Mutations in a minibinder designed against a cyclic nucleotide-binding domain protein

The target was a cyclic nucleotide-binding domain-containing protein from the FCB group of bacteria.

Target sequence: MFQRLLPRRSLEILKICRPRSFSDREVLFEFGHKSTEMHILLSGALGVNATDGTRIAELFPITSVGEMGVIAGEPRTATVVAHNRASVFDLSKIKLEVLLKKYPDIGFLIYRNVIGLLSERLNNTN

Starting binder sequence: DNFNDFVFFLLLFYPELFRLIKVIHEQLTKDFEKKNGKPATEDDMFEIHDKLVEKVEEIIDSQ

Predicted structure:
Amino acid sequence: MFQRLLPRRSLEILKICRPRSFSDREVLFEFGHKSTEMHILLSGALGVNATDGTRIAELFPITSVGEMGVIAGEPRTATVVAHNRASVFDLSKIKLEVLLKKYPDIGFLIYRNVIGLLSERLNNTN
Amino acid sequence: DNFNDFVFFLLLFYPELFRLIKVIHEQLTKDFEKKNGKPATEDDMFEIHDKLVEKVEEIIDSQ
């Protein structure tokens, strides 16, 4: 069971987001690059490509991308490209870390939910 | 598997709040573009975002 942030804490995350838009075929991030931010997709669509250029997923609003690389501190595991004009909120890794120091309850929920998600993945791969 | 990188965010938020945020953001953008007669620039998006935050805060405070 995943717990959600209270609306007031969700507002604190929204406050540190940066609005951005991407044109058709514009790259959000590339495989192997440093993970410095995650994106929240509000409109448009994103394609997720493997290193050989194969399309492995297409993402539609509302969703996020790049969060596990930010949380785990690892390089990007895929290339993500906008389809048509995409509107996103960017969430900086550094700004998120600052916020977690101010509101540790956000960090607790993030890690608890990550543990739950990873546990589901392990069960599904057996 | 790379797909798991894009689901986590939805685990943190109530669906109703995020649908509301999207609707408000779209309306604020439309109002801005109608008033100015041109698409919002990236700098304009920061102004629109500030208004979005104010509106969402008002709604939360009214609860």
């Amino acid at each position: 069971m995943f717990q959600r942030l209270l609306p007031r804490r969700s507002l604190e995350i929204l406050k540190i987001c940066r609005p951005r838009s991407f044109s058709d075929r514009e790259v959000l991030f590339e495989f192997g690059h440093k993970s410095t931010e995650m994106h929240i997709l509000l409109s448009g669509a994103l394609g997720v490509n493997a290193t050989d250029g194969t399309r492995i997923a297409e993402l539609f609003p509302i969703t996020s991308v790049g969060e596990m690389g930010v949380i785990a501190g690892e390089p990007r595991t895929a290339t993500v490209v906008a389809h048509n004009r995409a509107s996103v909120f960017d969430l900086s890794k550094i700004k998120l870390e600052v916020l977690l120091k101010k509101y540790p309850d956000i960090g607790f929920l993030i890690y608890r939910n990550v543990i739950g998600l990873l546990s589901e993945r392990l069960n599904n791969t057996n | 598997d790379n797909f798991n990188d894009f689901v986590f965010f939805l685990l943190l938020f109530y669906p109703e709040l995020f649908r509301l945020i999207k609707v408000i953001h779209e309306q604020l953008t439309k109002d801005f573009e109608k008033k100015n007669g041109k698409p919002a620039t990236e700098d304009d998006m920061f102004e629109i975002h500030d208004k979005l935050v104010e509106k969402v805060e008002e709604i939360i405070d009214s609860q």

All structures and binding outcomes described here were computed, and none was measured.

Round 1 tested Y14F, in the loop after the binder's first helix, and predicted affinity was lower than for the starting design. Tyr14 had rested against target Arg4, whereas Phe14 met target Ile13 as the binder settled into a shifted position. The two rings differ only by a hydroxyl group, so the more polar tyrosine may have been the better neighbour for the arginine. The starting design was retained.

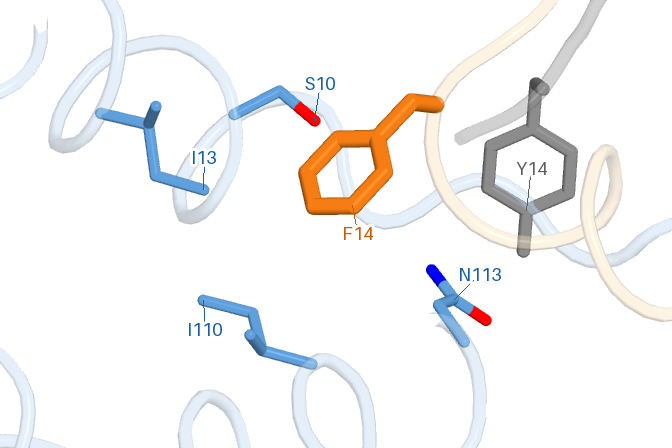
Y14F near target Ser10, Ile13, Ile110 and Asn113, with the old binder laid onto the new pose, the old side chain in gray, the new one in orange and target residues in blue. The close-ups each come from a single predicted structure, whose polar contacts are dashed; the text follows the consensus of the predictions, so the two can differ.

In round 2, E42D shortened an acidic side chain in the binder's third helix and left predicted binding about the same. Glu42 had only grazed target Arg20, while Asp42 formed a hydrogen bond to target Ser21. Binder His49 gained a contact with target Cys17, and binder Met45 lost one with target Arg20. These small gains and losses may have cancelled, and the mutation was not kept.

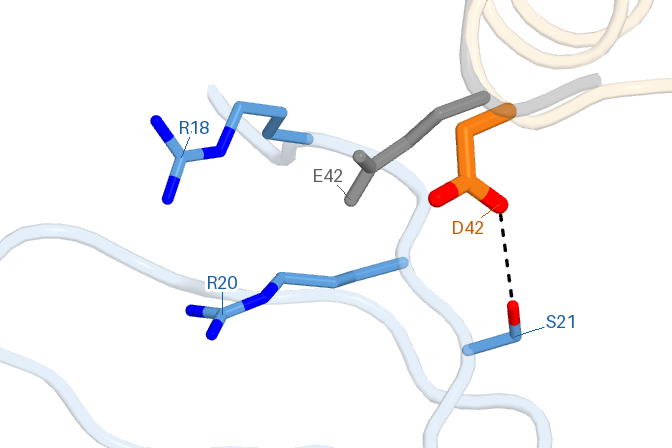
E42D with target Arg18, Arg20 and Ser21.

Round 3 placed E57M further along the third helix, and the variant came out behind in the prediction. Glu57 had formed a salt bridge with target Arg8 and leaned against target Leu11. Methionine preserved the leucine contact but had no charge to offer the arginine. Losing the ion pair may have contributed in this design, and the starting sequence stayed in place.

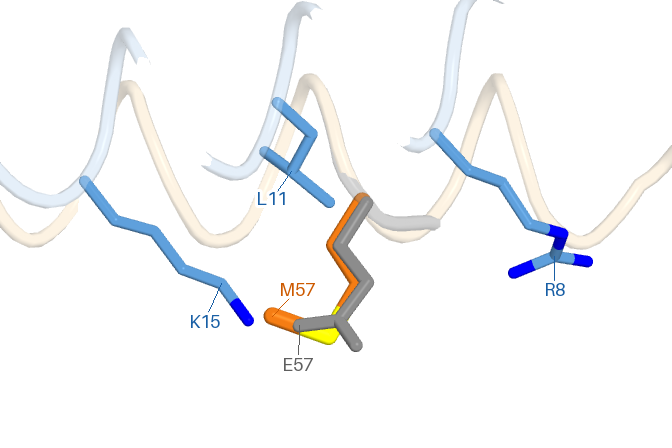
E57M with target Arg8, Leu11 and Lys15.

H25Q, made in the binder's second helix in round 4, was predicted to boost binding. His25 had made only a glancing contact with target Leu42. Gln25 brushed target Pro19, Leu42 and Phe89, while binder Met45 lost its contact with target Arg20. A flexible, neutral side chain may have fitted this margin more easily than a ring, although such light contacts explained little. The variant became the best design so far.

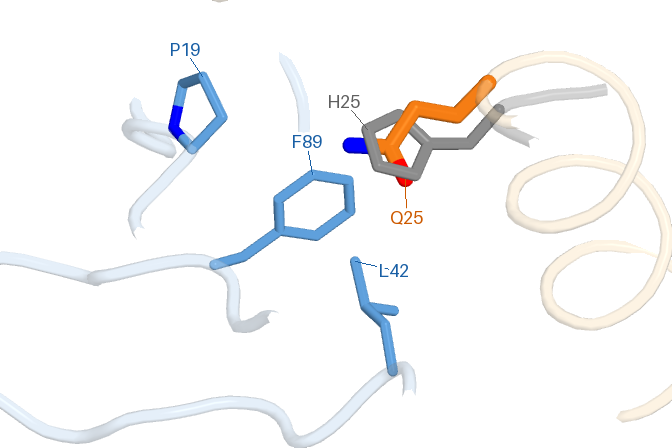
H25Q with target Pro19, Leu42 and Phe89.

Round 5 added E57H to that design, giving what was expected to be a weaker binder. The contacts of Glu57 with target Arg8 and Leu11 both disappeared, and His57 lay against target Lys15 in a different binding arrangement. Histidine cannot supply the negative charge of glutamate, but with the whole binder repositioned, the loss could not be assigned to one interaction. Glu57 was retained.

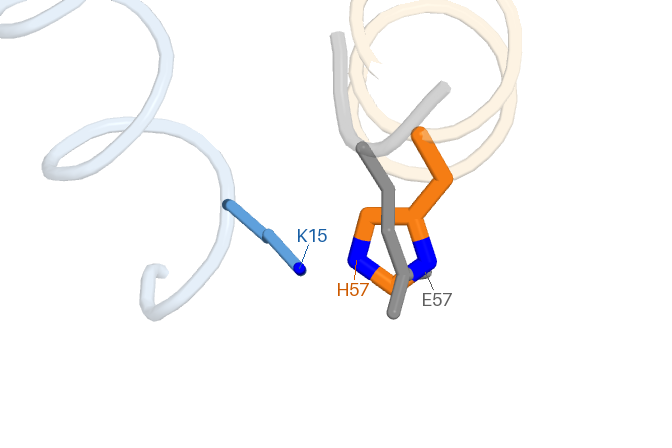
E57H with target Lys15, the old binder laid onto the new pose.

In round 6, Y14F was tried in the design carrying Gln25, where it was predicted to diminish binding. Tyr14 had lain against target Arg4 and Pro7, and Phe14 lay against target Leu6 and Pro7. The binder moved, separating its Leu12, Pro15 and Lys22 from target Leu5, Arg4 and Ile62, respectively. In both backgrounds, then, removing the hydroxyl cost the Arg4 contact and displaced the binder. This suggested that tyrosine helped to seat the loop, although no hydrogen bond from its hydroxyl was identified. The mutation was discarded.

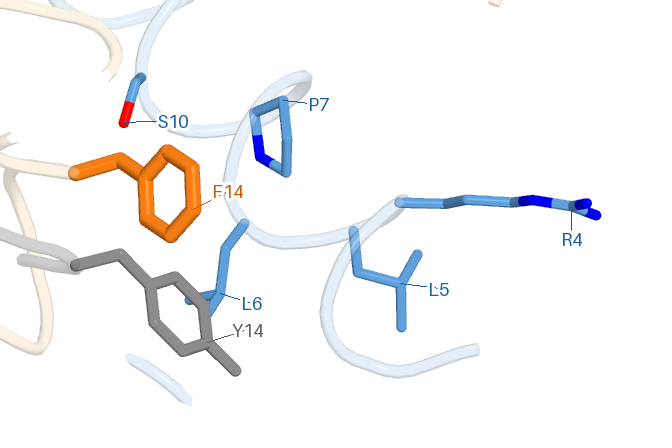
Y14F with target Arg4, Leu5, Leu6, Pro7 and Ser10.

Round 7 introduced P39R in the loop between the binder's second and third helices, and predicted affinity was higher. Pro39 had made no consistent contact with the target. Arg39 came close to target Arg85, a pairing of like charges that would ordinarily be unfavorable, so the contacts did not explain the gain. Replacing the rigid proline might have acted through the shape of the loop. Arg39 was carried forward with Gln25.

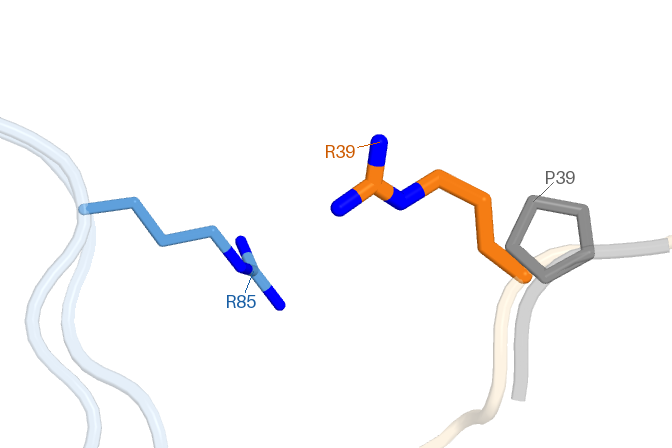
P39R with target Arg85.

With V7G in round 8, just before the binder's first helix, the design came out ahead in the prediction. Val7 had made a hydrophobic contact with target Leu117. Gly7 instead used its backbone to form hydrogen bonds with target Ser64 and Glu67, including a link to the main chain of Ser64. Binder Phe8 gained a backbone hydrogen bond to target Glu67, and binder Asp5 gained a contact with target Met68 and a salt bridge with target Arg121, while binder Phe9 left target Ile40. Glycine has no side chain and can adopt backbone angles that valine cannot, which probably let this segment settle closely against the target. Gly7 joined Gln25 and Arg39 in the best design so far.

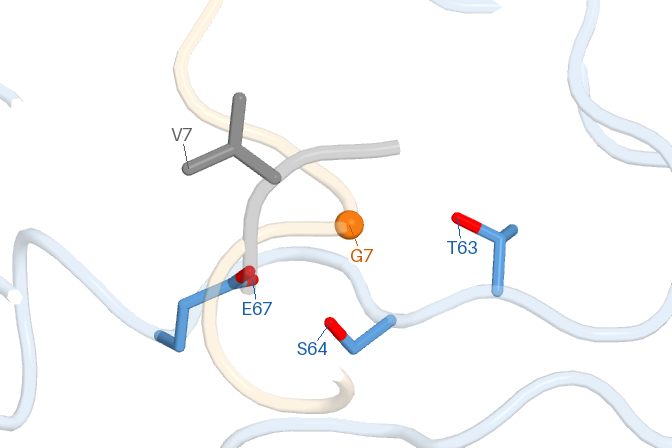
V7G with target Thr63, Ser64 and Glu67, the old binder laid onto the new pose.

Round 9 tested F9Y in the first helix, and the variant was expected to be a weaker binder. Phe9 had sat in a largely hydrophobic pocket among target Ile13, Met38, Glu67, Leu91 and Ile110, with its backbone hydrogen-bonded to Glu67. Tyr9 lay instead by target Ile40, Ile62 and Thr63, and the binder was displaced. Binder Phe8, Leu11 and Leu12 found new contacts, but binder Gly7 lost its main-chain bond with target Ser64, and binder Asp5 and Phe6 left target Met68 and Leu59. The pocket apparently lacked room or a polar partner for the hydroxyl, and Phe9 was kept.

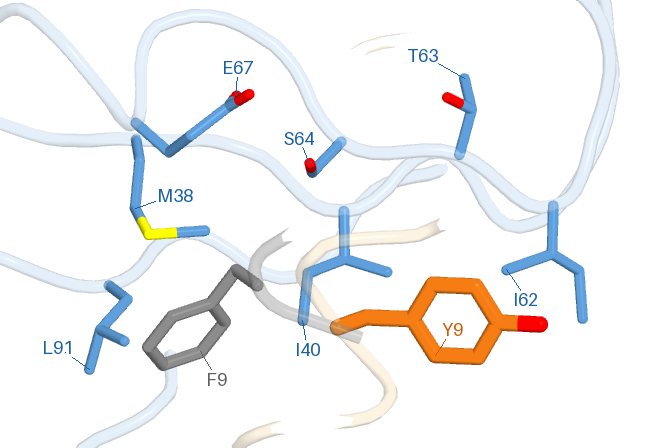
F9Y with target Met38, Ile40, Ile62, Thr63, Ser64, Glu67 and Leu91.

L12F, at the end of the same helix, was predicted to diminish binding in round 10. Leu12 had nestled against target Leu5, Leu109 and Ile110. Phe12 retained the main-chain hydrogen bond with Leu5 but exchanged those hydrophobic contacts for one with the polar target residue Asn113. Binder Leu17 gained a contact with target Pro7, but binder Gly7, Phe8 and Leu10 lost interactions with target Ser64, Ile71 and Ile40, respectively. The rigid ring was probably too bulky for a space that fitted leucine, and the mutation was dropped.

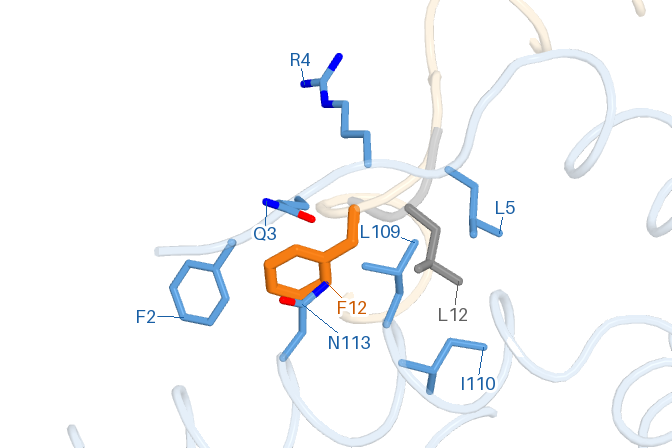
L12F with target Phe2, Gln3, Arg4, Leu5, Leu109, Ile110 and Asn113.

Round 11 made V56Q in the third helix, and predicted affinity was far lower. Val56 had rested on target Leu11 and Leu14. The variant could not be placed on the target with confidence, so no contacts could be assigned to Gln56. A longer, polar side chain would plausibly fit poorly against those leucines, which offer no side-chain partner for an amide. Val56 stayed.

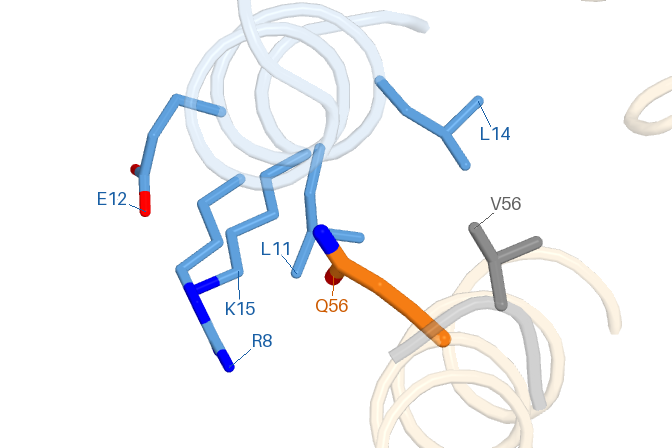
V56Q with target Arg8, Leu11, Glu12, Leu14 and Lys15, the variant laid onto the earlier design's pose.

In round 12, E57A made little difference to predicted binding. In the best design so far, Glu57 still touched target Leu11 but no longer formed the salt bridge with target Arg8. Ala57 kept the leucine contact, and binder Phe3 gained one with target Leu118. With no ion pair left to lose, the acidic group appeared dispensable in this background. The mutation was not adopted.

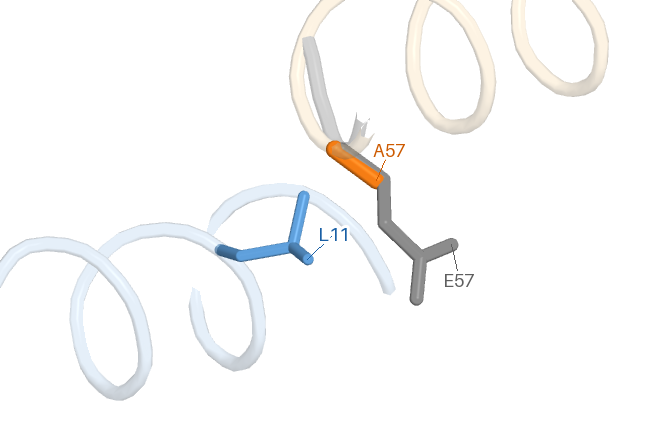
E57A with target Leu11.

Round 13 tried F6M in the binder's N-terminal loop, and the variant came out about level in the prediction. Phe6 had covered target Ala57, Leu59 and Val65, of which Met6 reached only Leu59. The wider coverage of the aromatic ring therefore seemed to add little. The best design so far was unchanged.

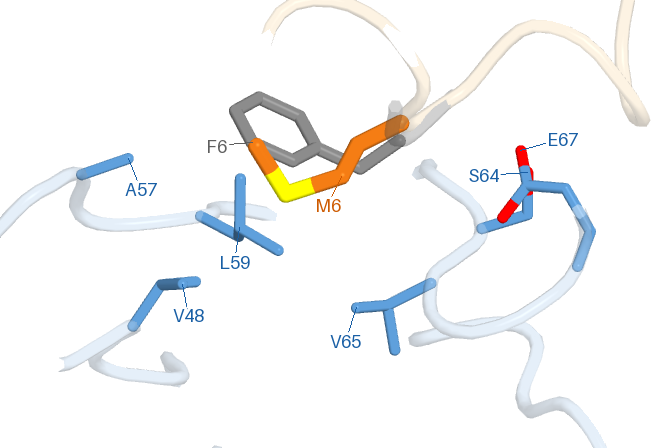
F6M with target Val48, Ala57, Leu59, Ser64, Val65 and Glu67.

E42P, in round 14, was expected to bind about as well as the best design so far. Glu42 had skimmed target Arg20, and Pro42 made no lasting contact with the target. Proline is often tolerated near the start of a helix, and together with E42D this result suggested that the position contributed little to the interface. Glu42 was left in place.

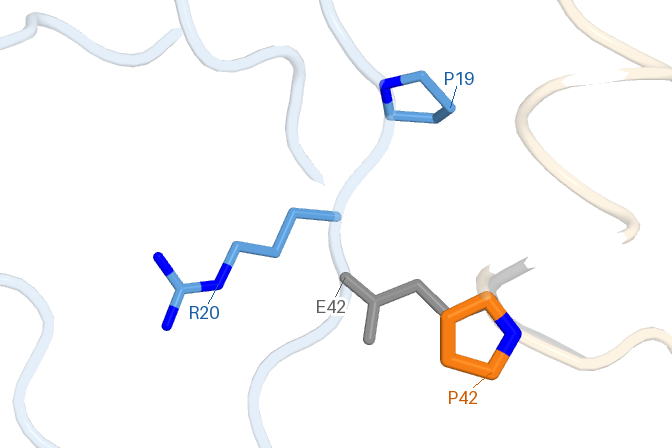
E42P with target Pro19 and Arg20.

Round 15 tested F6D, and predicted affinity was essentially unchanged. Asp6 kept the contact with target Leu59, gave up those with target Ala57 and Val65, and brought its negative charge close to that of target Glu67. The contacts alone would have suggested a penalty. That both methionine and aspartate were tolerated implied that the side chain at this position mattered little. Phe6 was retained.

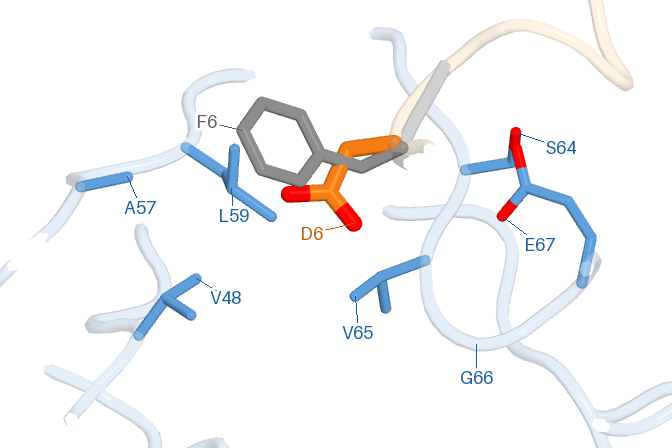
F6D with target Val48, Ala57, Leu59, Ser64, Val65, Gly66 and Glu67.

In round 16, D5R reversed a charge in the same loop with no clear effect on predicted binding. Asp5 had touched target Met68 and formed a salt bridge with target Arg121, whereas Arg5 only skirted target Ile56, Glu67 and Thr77. Binder Phe8 lost target Ile71 and gained target Asn113, and binder Phe9 added a backbone hydrogen bond to target Ser64. The salt bridge was either worth little or offset by these adjustments. The mutation was not carried forward.

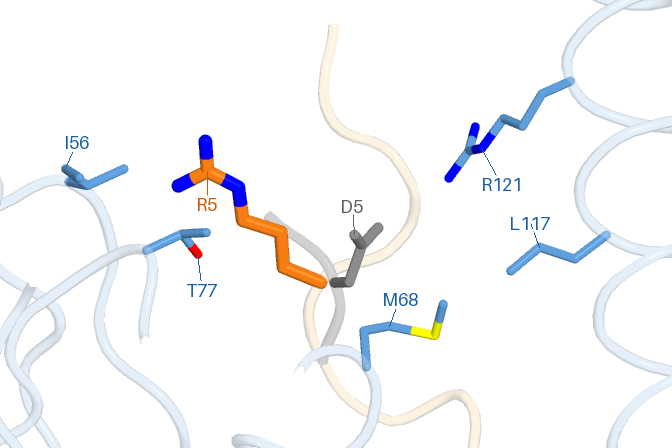
D5R with target Ile56, Met68, Thr77, Leu117 and Arg121.

The round 17 mutation, E57Q, came out far behind in the prediction. Glu57 had lain against target Leu11, but the binder now adopted a different placement in which Gln57 only grazed target Pro19. Loss of charge was not a sufficient explanation, since alanine had been tolerated in the same background, and the contacts did not reveal why so conservative a change had so large an effect. Glu57 was kept.

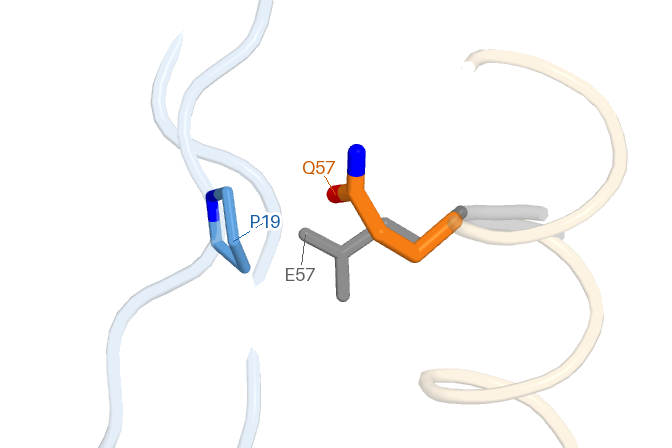
E57Q with target Pro19, the old binder laid onto the new pose.

Round 18 placed F13D just after the first helix, and the variant was expected to be a much weaker binder. Phe13 had fitted against target Leu5, Ser10 and Ile13, with a backbone hydrogen bond to target Arg4. Asp13 lost all of these and formed a salt bridge with target Arg112 as the binder moved. Binder Gly7 also lost a hydrogen bond to target Ser64, and binder Phe8 parted from target Ile71 and Val114. The new ion pair apparently could not replace the hydrophobic anchoring of the ring, and the mutation was discarded.

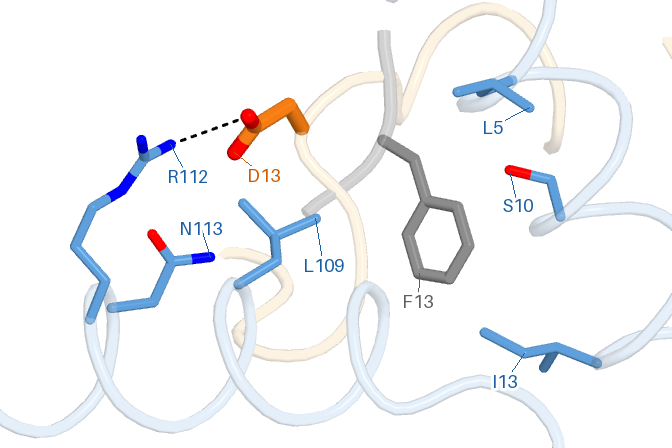
F13D with target Leu5, Ser10, Ile13, Leu109, Arg112 and Asn113.

The best design overall was that of round 8, which carried V7G, H25Q and P39R. Its predicted affinity was far higher than that of the starting design, and its interface was modelled with confidence.

Final binder sequence: DNFNDFGFFLLLFYPELFRLIKVIQEQLTKDFEKKNGKRATEDDMFEIHDKLVEKVEEIIDSQ

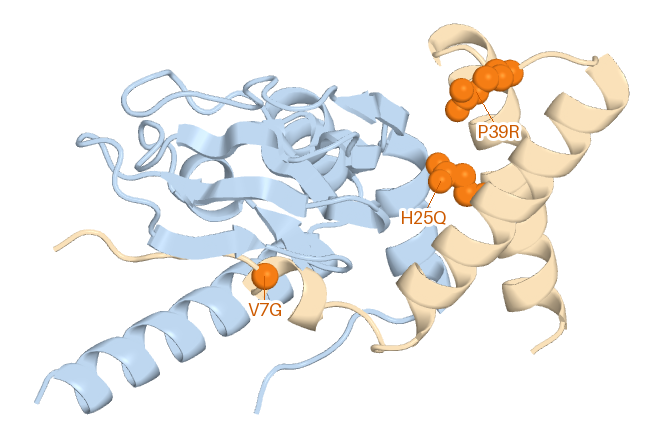
The whole final complex, with the target in pale blue, the binder in pale orange and the side chains that differ from the start as orange spheres.

Against this target, the predictions favored a closely fitted hydrophobic segment in and around the binder's first helix. They preferred glycine at position 7, its backbone bonded to target Ser64 and Glu67, and phenylalanine at 9 in the pocket lined by target Met38, Leu91 and Ile110. They also preferred leucine at 12 against target Leu5, Leu109 and Ile110, phenylalanine at 13 against target Leu5 and Ile13, and tyrosine at 14 beside target Arg4. On the third helix, compact, nonpolar Val56 suited target Leu11 and Leu14. Binder Phe8, Leu10, Phe18, His49 and Ile60, and the salt bridge from binder Asp61 to target Arg8, also formed part of the modelled interface but were not tested by mutation.

Gln25 and Arg39 were favored for reasons the contacts left unclear, while positions 5, 6 and 42 tolerated the substitutions tried. Position 57 accepted glutamate or alanine but fared worse with methionine, histidine or glutamine. The predictions argued against adding a hydroxyl at 9, extra bulk at 12, an acidic side chain at 13 or a longer polar one at 56, and against removing the hydroxyl at 14.